User: A lone tryptophan sits on a strand of the ribosomal silencing factor RsfS, from the Terrabacteria group, and a nanobody is modelled against the surface around it.

Target: MTERLGQVLKALQNCLLTDIRIYDFRGFSPFFDFQILASAQNERQVHAAISHLQEGLVDEKIDHIEGLESSRWLLFDLGDILLHVLHKEEREYYQFEKLFIGREEIQVGDGTL

Starting nanobody: QVQLVESGGGSVQAGGSLRLSCVASGDTFSNYNFGWFRQAPGKEREGVAALLRLLGKGYYADSVKGRFTVSLDNAKNTVYLQMNSLKPEDTALYYCAAWPRFYIIVGNNNENYYWGQGTQVTVSA

This is the structural model for those sequences.
Amino acid sequence: MTERLGQVLKALQNCLLTDIRIYDFRGFSPFFDFQILASAQNERQVHAAISHLQEGLVDEKIDHIEGLESSRWLLFDLGDILLHVLHKEEREYYQFEKLFIGREEIQVGDGTL
Amino acid sequence: QVQLVESGGGSVQAGGSLRLSCVASGDTFSNYNFGWFRQAPGKEREGVAALLRLLGKGYYADSVKGRFTVSLDNAKNTVYLQMNSLKPEDTALYYCAAWPRFYIIVGNNNENYYWGQGTQVTVSA
Repeated sequence: MTERLGQVLKALQNCLLTDIRIYDFRGFSPFFDFQILASAQNERQVHAAISHLQEGLVDEKIDHIEGLESSRWLLFDLGDILLHVLHKEEREYYQFEKLFIGREEIQVGDGTL
Repeated sequence: QVQLVESGGGSVQAGGSLRLSCVASGDTFSNYNFGWFRQAPGKEREGVAALLRLLGKGYYADSVKGRFTVSLDNAKNTVYLQMNSLKPEDTALYYCAAWPRFYIIVGNNNENYYWGQGTQVTVSA
């Protein structure tokens, strides 16, 4: 587990985002090492995550943030990590976890982050 | 159901350039992500470049970073792969692929991909 994943996870928890899932893409994708899902309760919390994550990832380069005007699904391009911050209803409706079938999941809270 | 037709393949000497095109039809172009994949003889298909609509930028395998550029033209329903500084190792059958825009899955193969028939690129030393 990289220290970078630990920093991102801590920032997500400080934003009070929930249901955090980390998927290992190493060996599967030539483009990303990890993808992370996190849930927000409402659109306001989705947008509040932008400033909170920027503050919590002070040494982390955020290359791009997508979805700013749509409010229900933000994508943070952290280089080799792609972070999804989703309205809880959107996540459930589209069953986002099914996108990651066959990917190894890294357990949150096992002390290795 | 989207259909994809590639073109622009051919033979070129090392150091040369080619531009591949992929024309999409049969569904709304803006509803899809696009990618370029390649398969050399005796090897598994591998992802080369992907354009993720939600992020508005191209993503590249390490072996082609700085040499290849993926782009699109929404008016022409066309995806391009500009390949510069070609090497013999780039010789392969190149495929265009499409998948729904909310699928941010860019693996070397996926059941959700629609595929073209491929266009051959041959780079001689």

How do they meet?

Expert: Structures and outcomes here all come from computation, not measurement. With each chain numbered sequentially, the binder's CDR2 and CDR3 cover that tryptophan, W73, and target strand residues L75 and L82. They also reach a target loop carrying F25, F28, F31 and F32. Each candidate is built on the best design so far and compared with it.

User: With G107→I in CDR3, is the complex more or less stable?

Expert: About equally stable, by prediction. Glycine grazes target F28 and S29, while isoleucine reaches F25. The starting design stays.

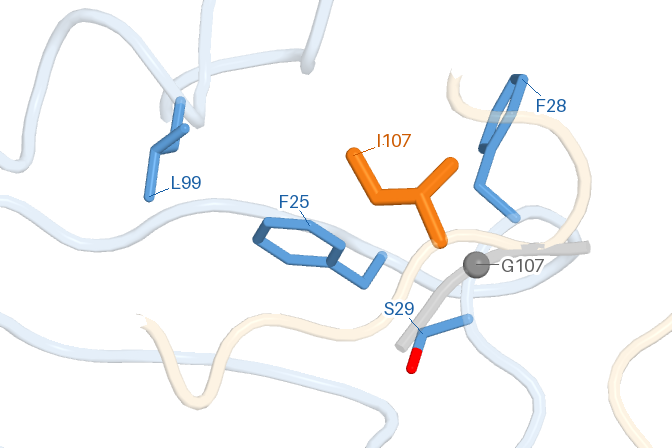
G107→I near target F25, F28 and S29, with the old side chain gray, the new one orange and target residues blue. Here and below, any dashes link polar atoms that lie close in one sampled model; the description keeps to bonds found in a majority of the models.

User: Does G107→V damage binding?

Expert: It doesn't; predicted binding holds steady. Valine meets target F25 and F28, so a branched side chain fits here, though without enough benefit to keep.

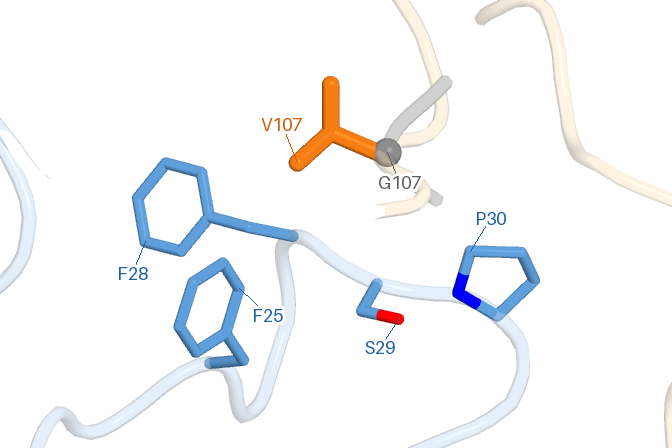
G107→V beside target F25, F28, S29 and P30.

User: Does L55→K in CDR2 help or hurt?

Expert: It hurts predicted binding badly, leaving no reliable docking. Leucine rests against target L75 and L82, and burying a charge on that greasy patch is probably costly.

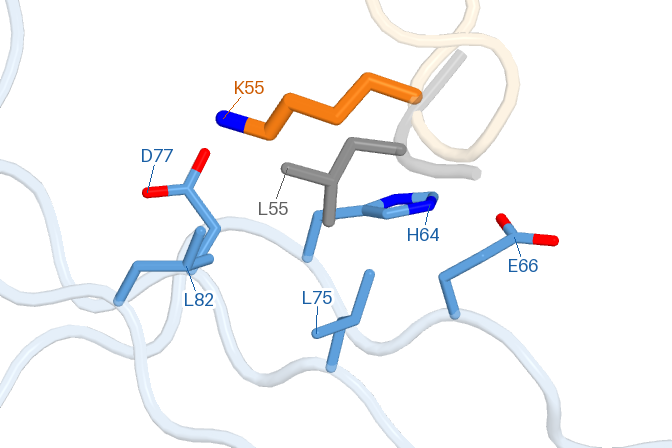
L55→K laid onto the earlier pose, near target L75, D77 and L82.

User: Does L55→K + Y59→T + G107→Y improve binding?

Expert: No, predicted binding declines sharply, and the binder's placement is uncertain. L55→K does that alone, so this says little about the other changes.

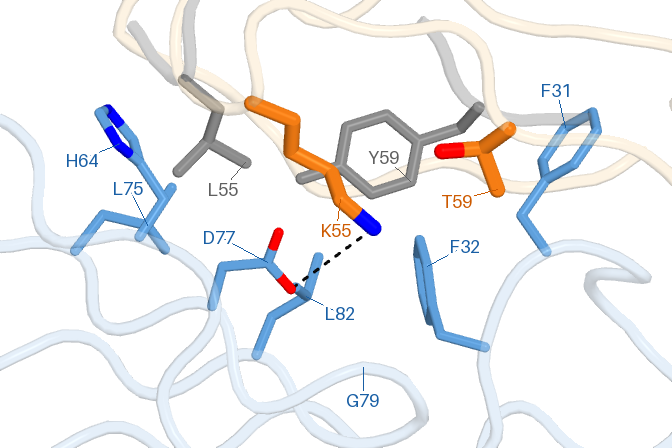
L55→K + Y59→T with target F31, F32, L75 and L82.

User: Does I105→F in CDR3 push affinity up or down?

Expert: Neither way, the model suggests. Both side chains touch target F25 and F28, but the ring trades L99 and F100 for R103. Isoleucine stays.

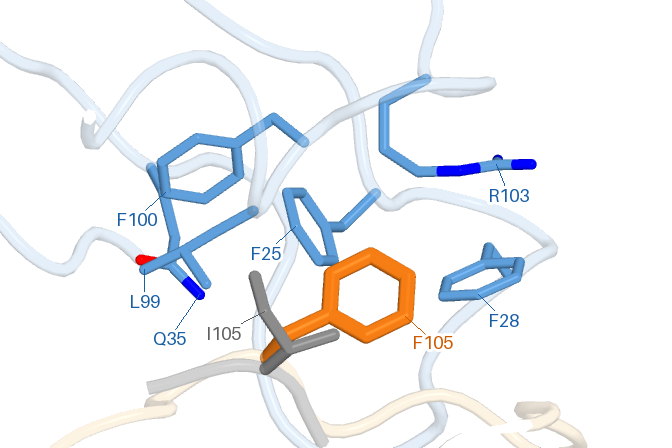
I105→F among target F25, F28, L99, F100 and R103.

User: How stable is the complex with Y59→I in CDR2?

Expert: About as stable as before, in the model. Isoleucine keeps tyrosine's contacts with target F31 and F32 but loses its hydrogen bond to D77, which therefore seems dispensable. The change isn't kept.

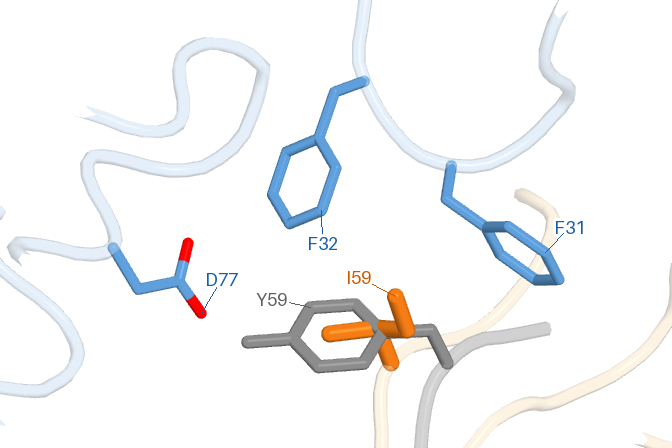
Y59→I beside target F31, F32 and D77.

User: Does Y103→N in CDR3 harm binding?

Expert: It doesn't; predicted binding improves, making this the best design so far. Tyrosine leans on target L99, whereas asparagine has no consistent partner. The contacts don't explain the gain.

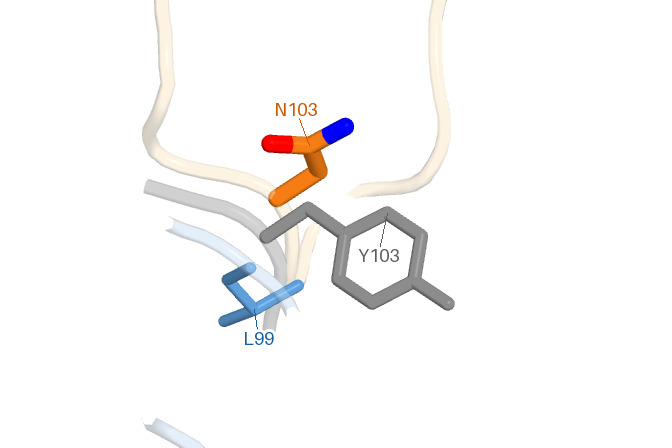
Y103→N near target L99.

User: Does L54→A + Y59→F + I105→V help or hurt?

Expert: It hurts predicted binding. Binder L54 lies against target W73 and L75, whereas alanine only skims L75, H64 and E66. Phenylalanine loses the hydrogen bond to target D77, and valine keeps isoleucine's partners. Thinner packing at 54 may matter, but no change is isolated.

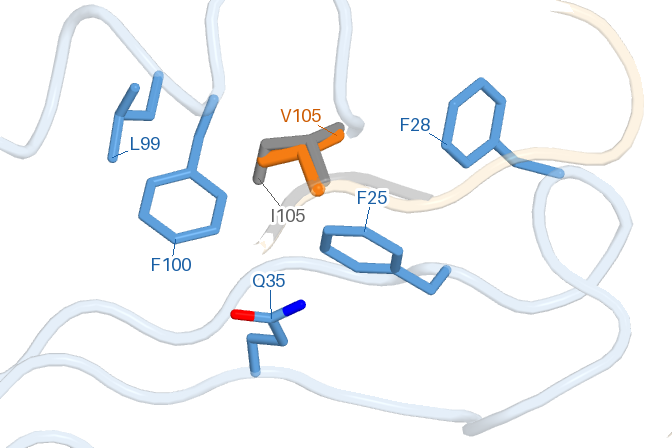
I105→V among target F25, F28, L99 and F100.

User: Is binding better with L54→I + Y59→H + N108→Y?

Expert: No, it is predicted to decline. Isoleucine leaves target W73 and picks up L68 and a backbone hydrogen bond to H64, while histidine still bonds to D77. In CDR3, tyrosine touches target F28 but loses N108's hydrogen bonds to that residue's backbone. That loss could contribute, though the changes can't be separated.

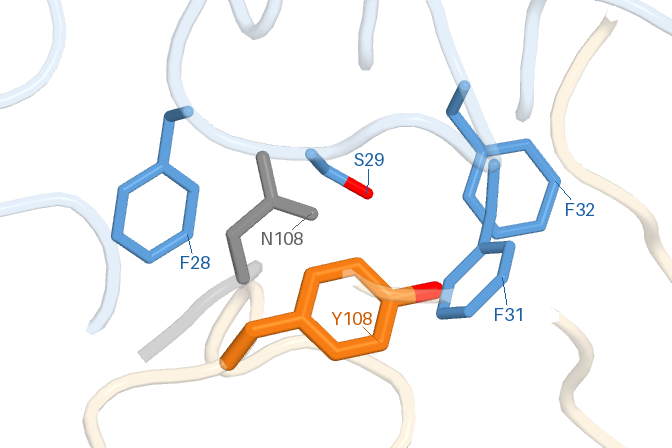
N108→Y near target F28 and S29, with the old binder laid onto the new pose.

User: Which way does I104→G in CDR3 move affinity?

Expert: Down, by prediction. The backbone hydrogen bond to target Q35 survives, but the packing against L82 and H84 goes. This position apparently needs a side chain to cover the strands.

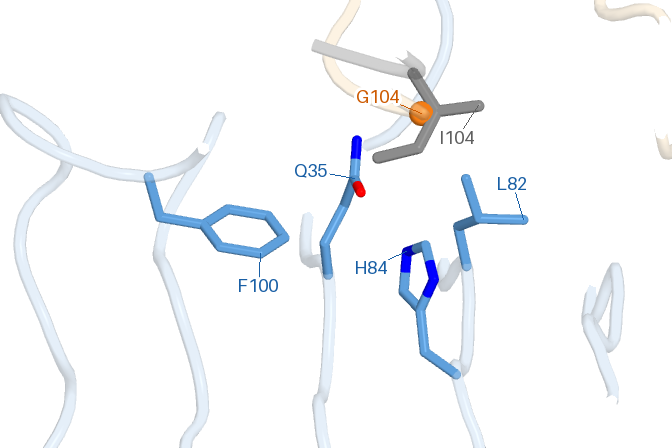
I104→G beside target Q35, L82 and H84.

User: Would A50→L + L55→K + G107→D make the complex more or less stable?

Expert: Far less stable, the model predicts, with no dependable arrangement. Leucine might crowd target F31, which binder A50 touches from CDR2, but L55→K could account for the whole loss.

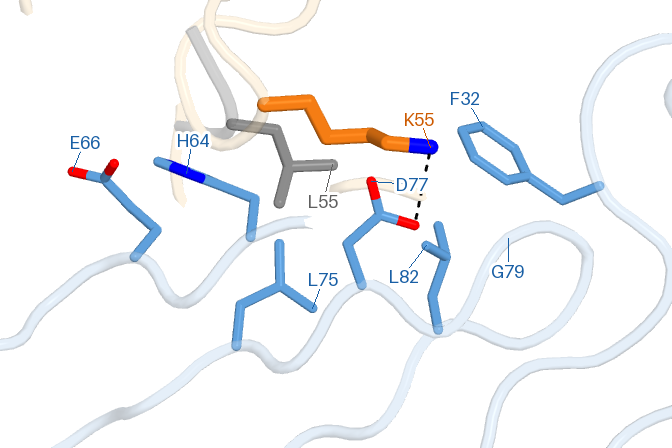
L55→K near target L75, D77 and L82.

User: Is V106→Y in CDR3 damaging?

Expert: It is; predicted binding suffers severely, and no convincing complex forms. Valine nestles against target F31 while its backbone hydrogen-bonds to S29. Tyrosine is probably too large for that close fit.

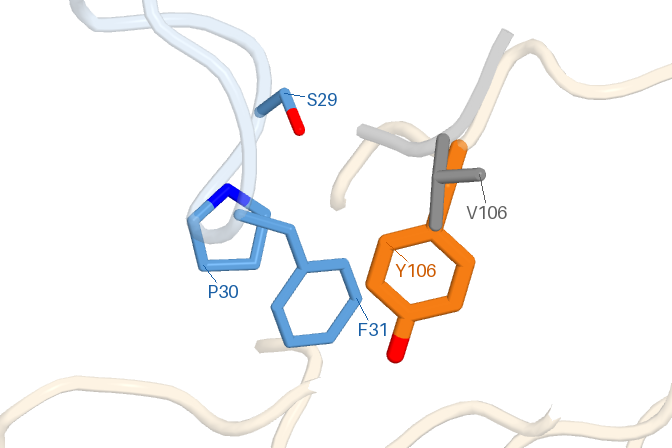
V106→Y beside target S29, P30 and F31.

User: Does A50→L + L55→H + I104→H help or hurt?

Expert: It hurts greatly in the prediction, and the docking is again unreliable. Polar rings replace both aliphatic side chains that touch target L82, a plausible cause, though A50→L may contribute.

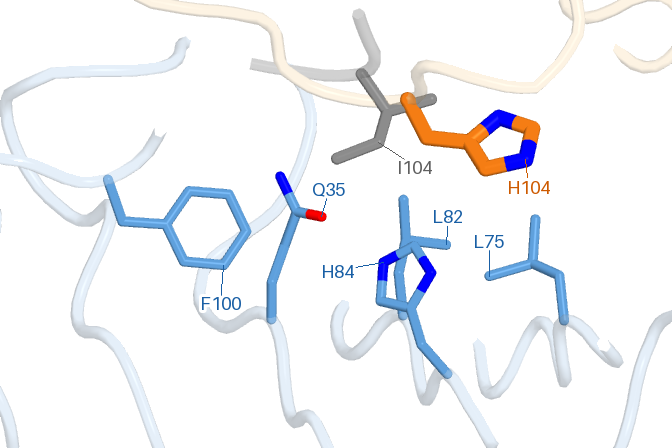
I104→H near target Q35, L75, L82 and H84.

User: Does R101→K + I104→L + G107→L, all in CDR3, improve binding?

Expert: Yes, predicted binding improves, and all are carried forward alongside N103. Leucine at 104 keeps the bond to target Q35 and adds L75 to L82 and H84. Leucine at 107 settles against target F25 and F28, where glycine only brushed the loop. Neither residue at 101 holds a steady contact. Fuller hydrophobic coverage may explain the gain, but no single change can be credited.

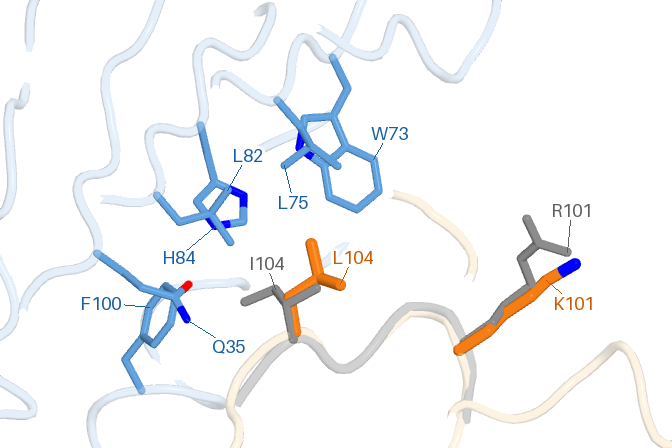
I104→L + R101→K with target Q35, L75, L82 and H84.

User: Does L54→W raise or lower affinity?

Expert: It lowers predicted affinity. Leucine now touches target L68 and W73; tryptophan keeps W73 but swaps L68 for E66 and L75. Binder F102 also loses its contact with target W73, so the large ring may disturb neighboring packing.

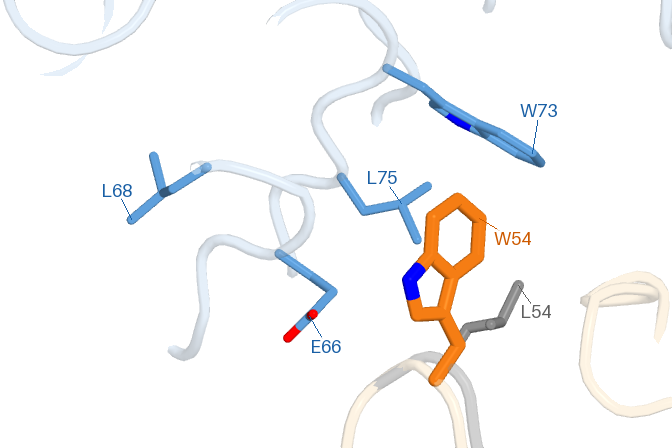
L54→W among target E66, L68, W73 and L75.

User: What happens to stability with L55→G + L104→G + L107→S?

Expert: Predicted stability falls steeply, with no trustworthy placement. The changes strip away leucines covering target L75, L82, H84, F25 and F28. Glycine at 104 already hurts alone, and the other losses probably compound it.

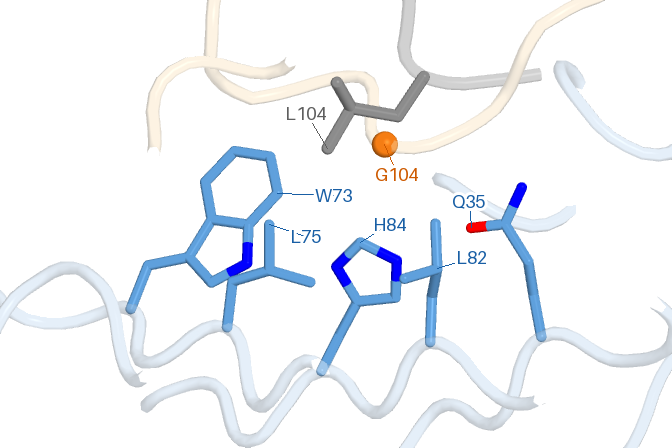
L104→G near target Q35, L75, L82 and H84.

User: Does I105→A damage binding?

Expert: It doesn't; predicted binding improves, and the change is kept. Alanine still touches target F25 and F100 but gives up L99. Binder N103 now reaches that leucine, and binder L107 reaches target R103. The smaller residue may let its neighbors settle, although phenylalanine is tolerated in the starting design, so size alone is no rule.

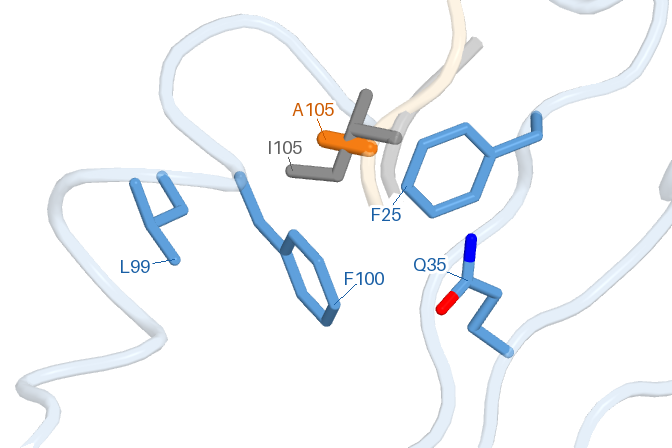
I105→A among target F25, L99 and F100.

User: Which design is best overall?

Expert: The one carrying R101→K + Y103→N + I104→L + I105→A + G107→L. It is predicted to bind far better than the start, with a confidently modelled interface.

Final nanobody: QVQLVESGGGSVQAGGSLRLSCVASGDTFSNYNFGWFRQAPGKEREGVAALLRLLGKGYYADSVKGRFTVSLDNAKNTVYLQMNSLKPEDTALYYCAAWPKFNLAVLNNNENYYWGQGTQVTVSA

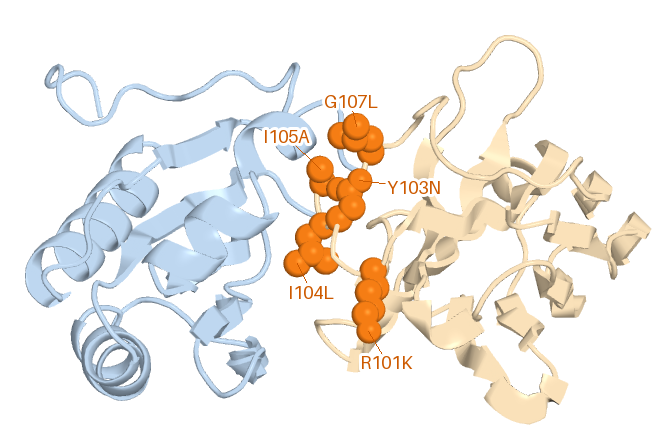
The final complex, with the target pale blue, the binder pale orange and changed side chains as orange spheres.

User: What does this target want from a binder?

Expert: The predictions favor aliphatic side chains over its strands: leucine at binder positions 55 and 104 against target L75 and L82, and at 54 beside target W73, which binder F102 also touches.

Along the target's phenylalanine-rich loop, they favor compact V106 against F31 and accommodate leucine at 107 against F25 and F28. Binder position 59 covers target F31 and F32 with either tyrosine or isoleucine. Near target L99 and F100, smaller residues do well: asparagine at 103 and alanine at 105.

The best design also retains hydrogen bonds from binder L104, V106 and N108 to target Q35, S29 and F28 respectively, and a salt bridge from binder K57 to target D77, though none is tested in isolation. The predictions argue against lysine at binder position 55, glycine at 104, and large aromatic rings at 54 or 106.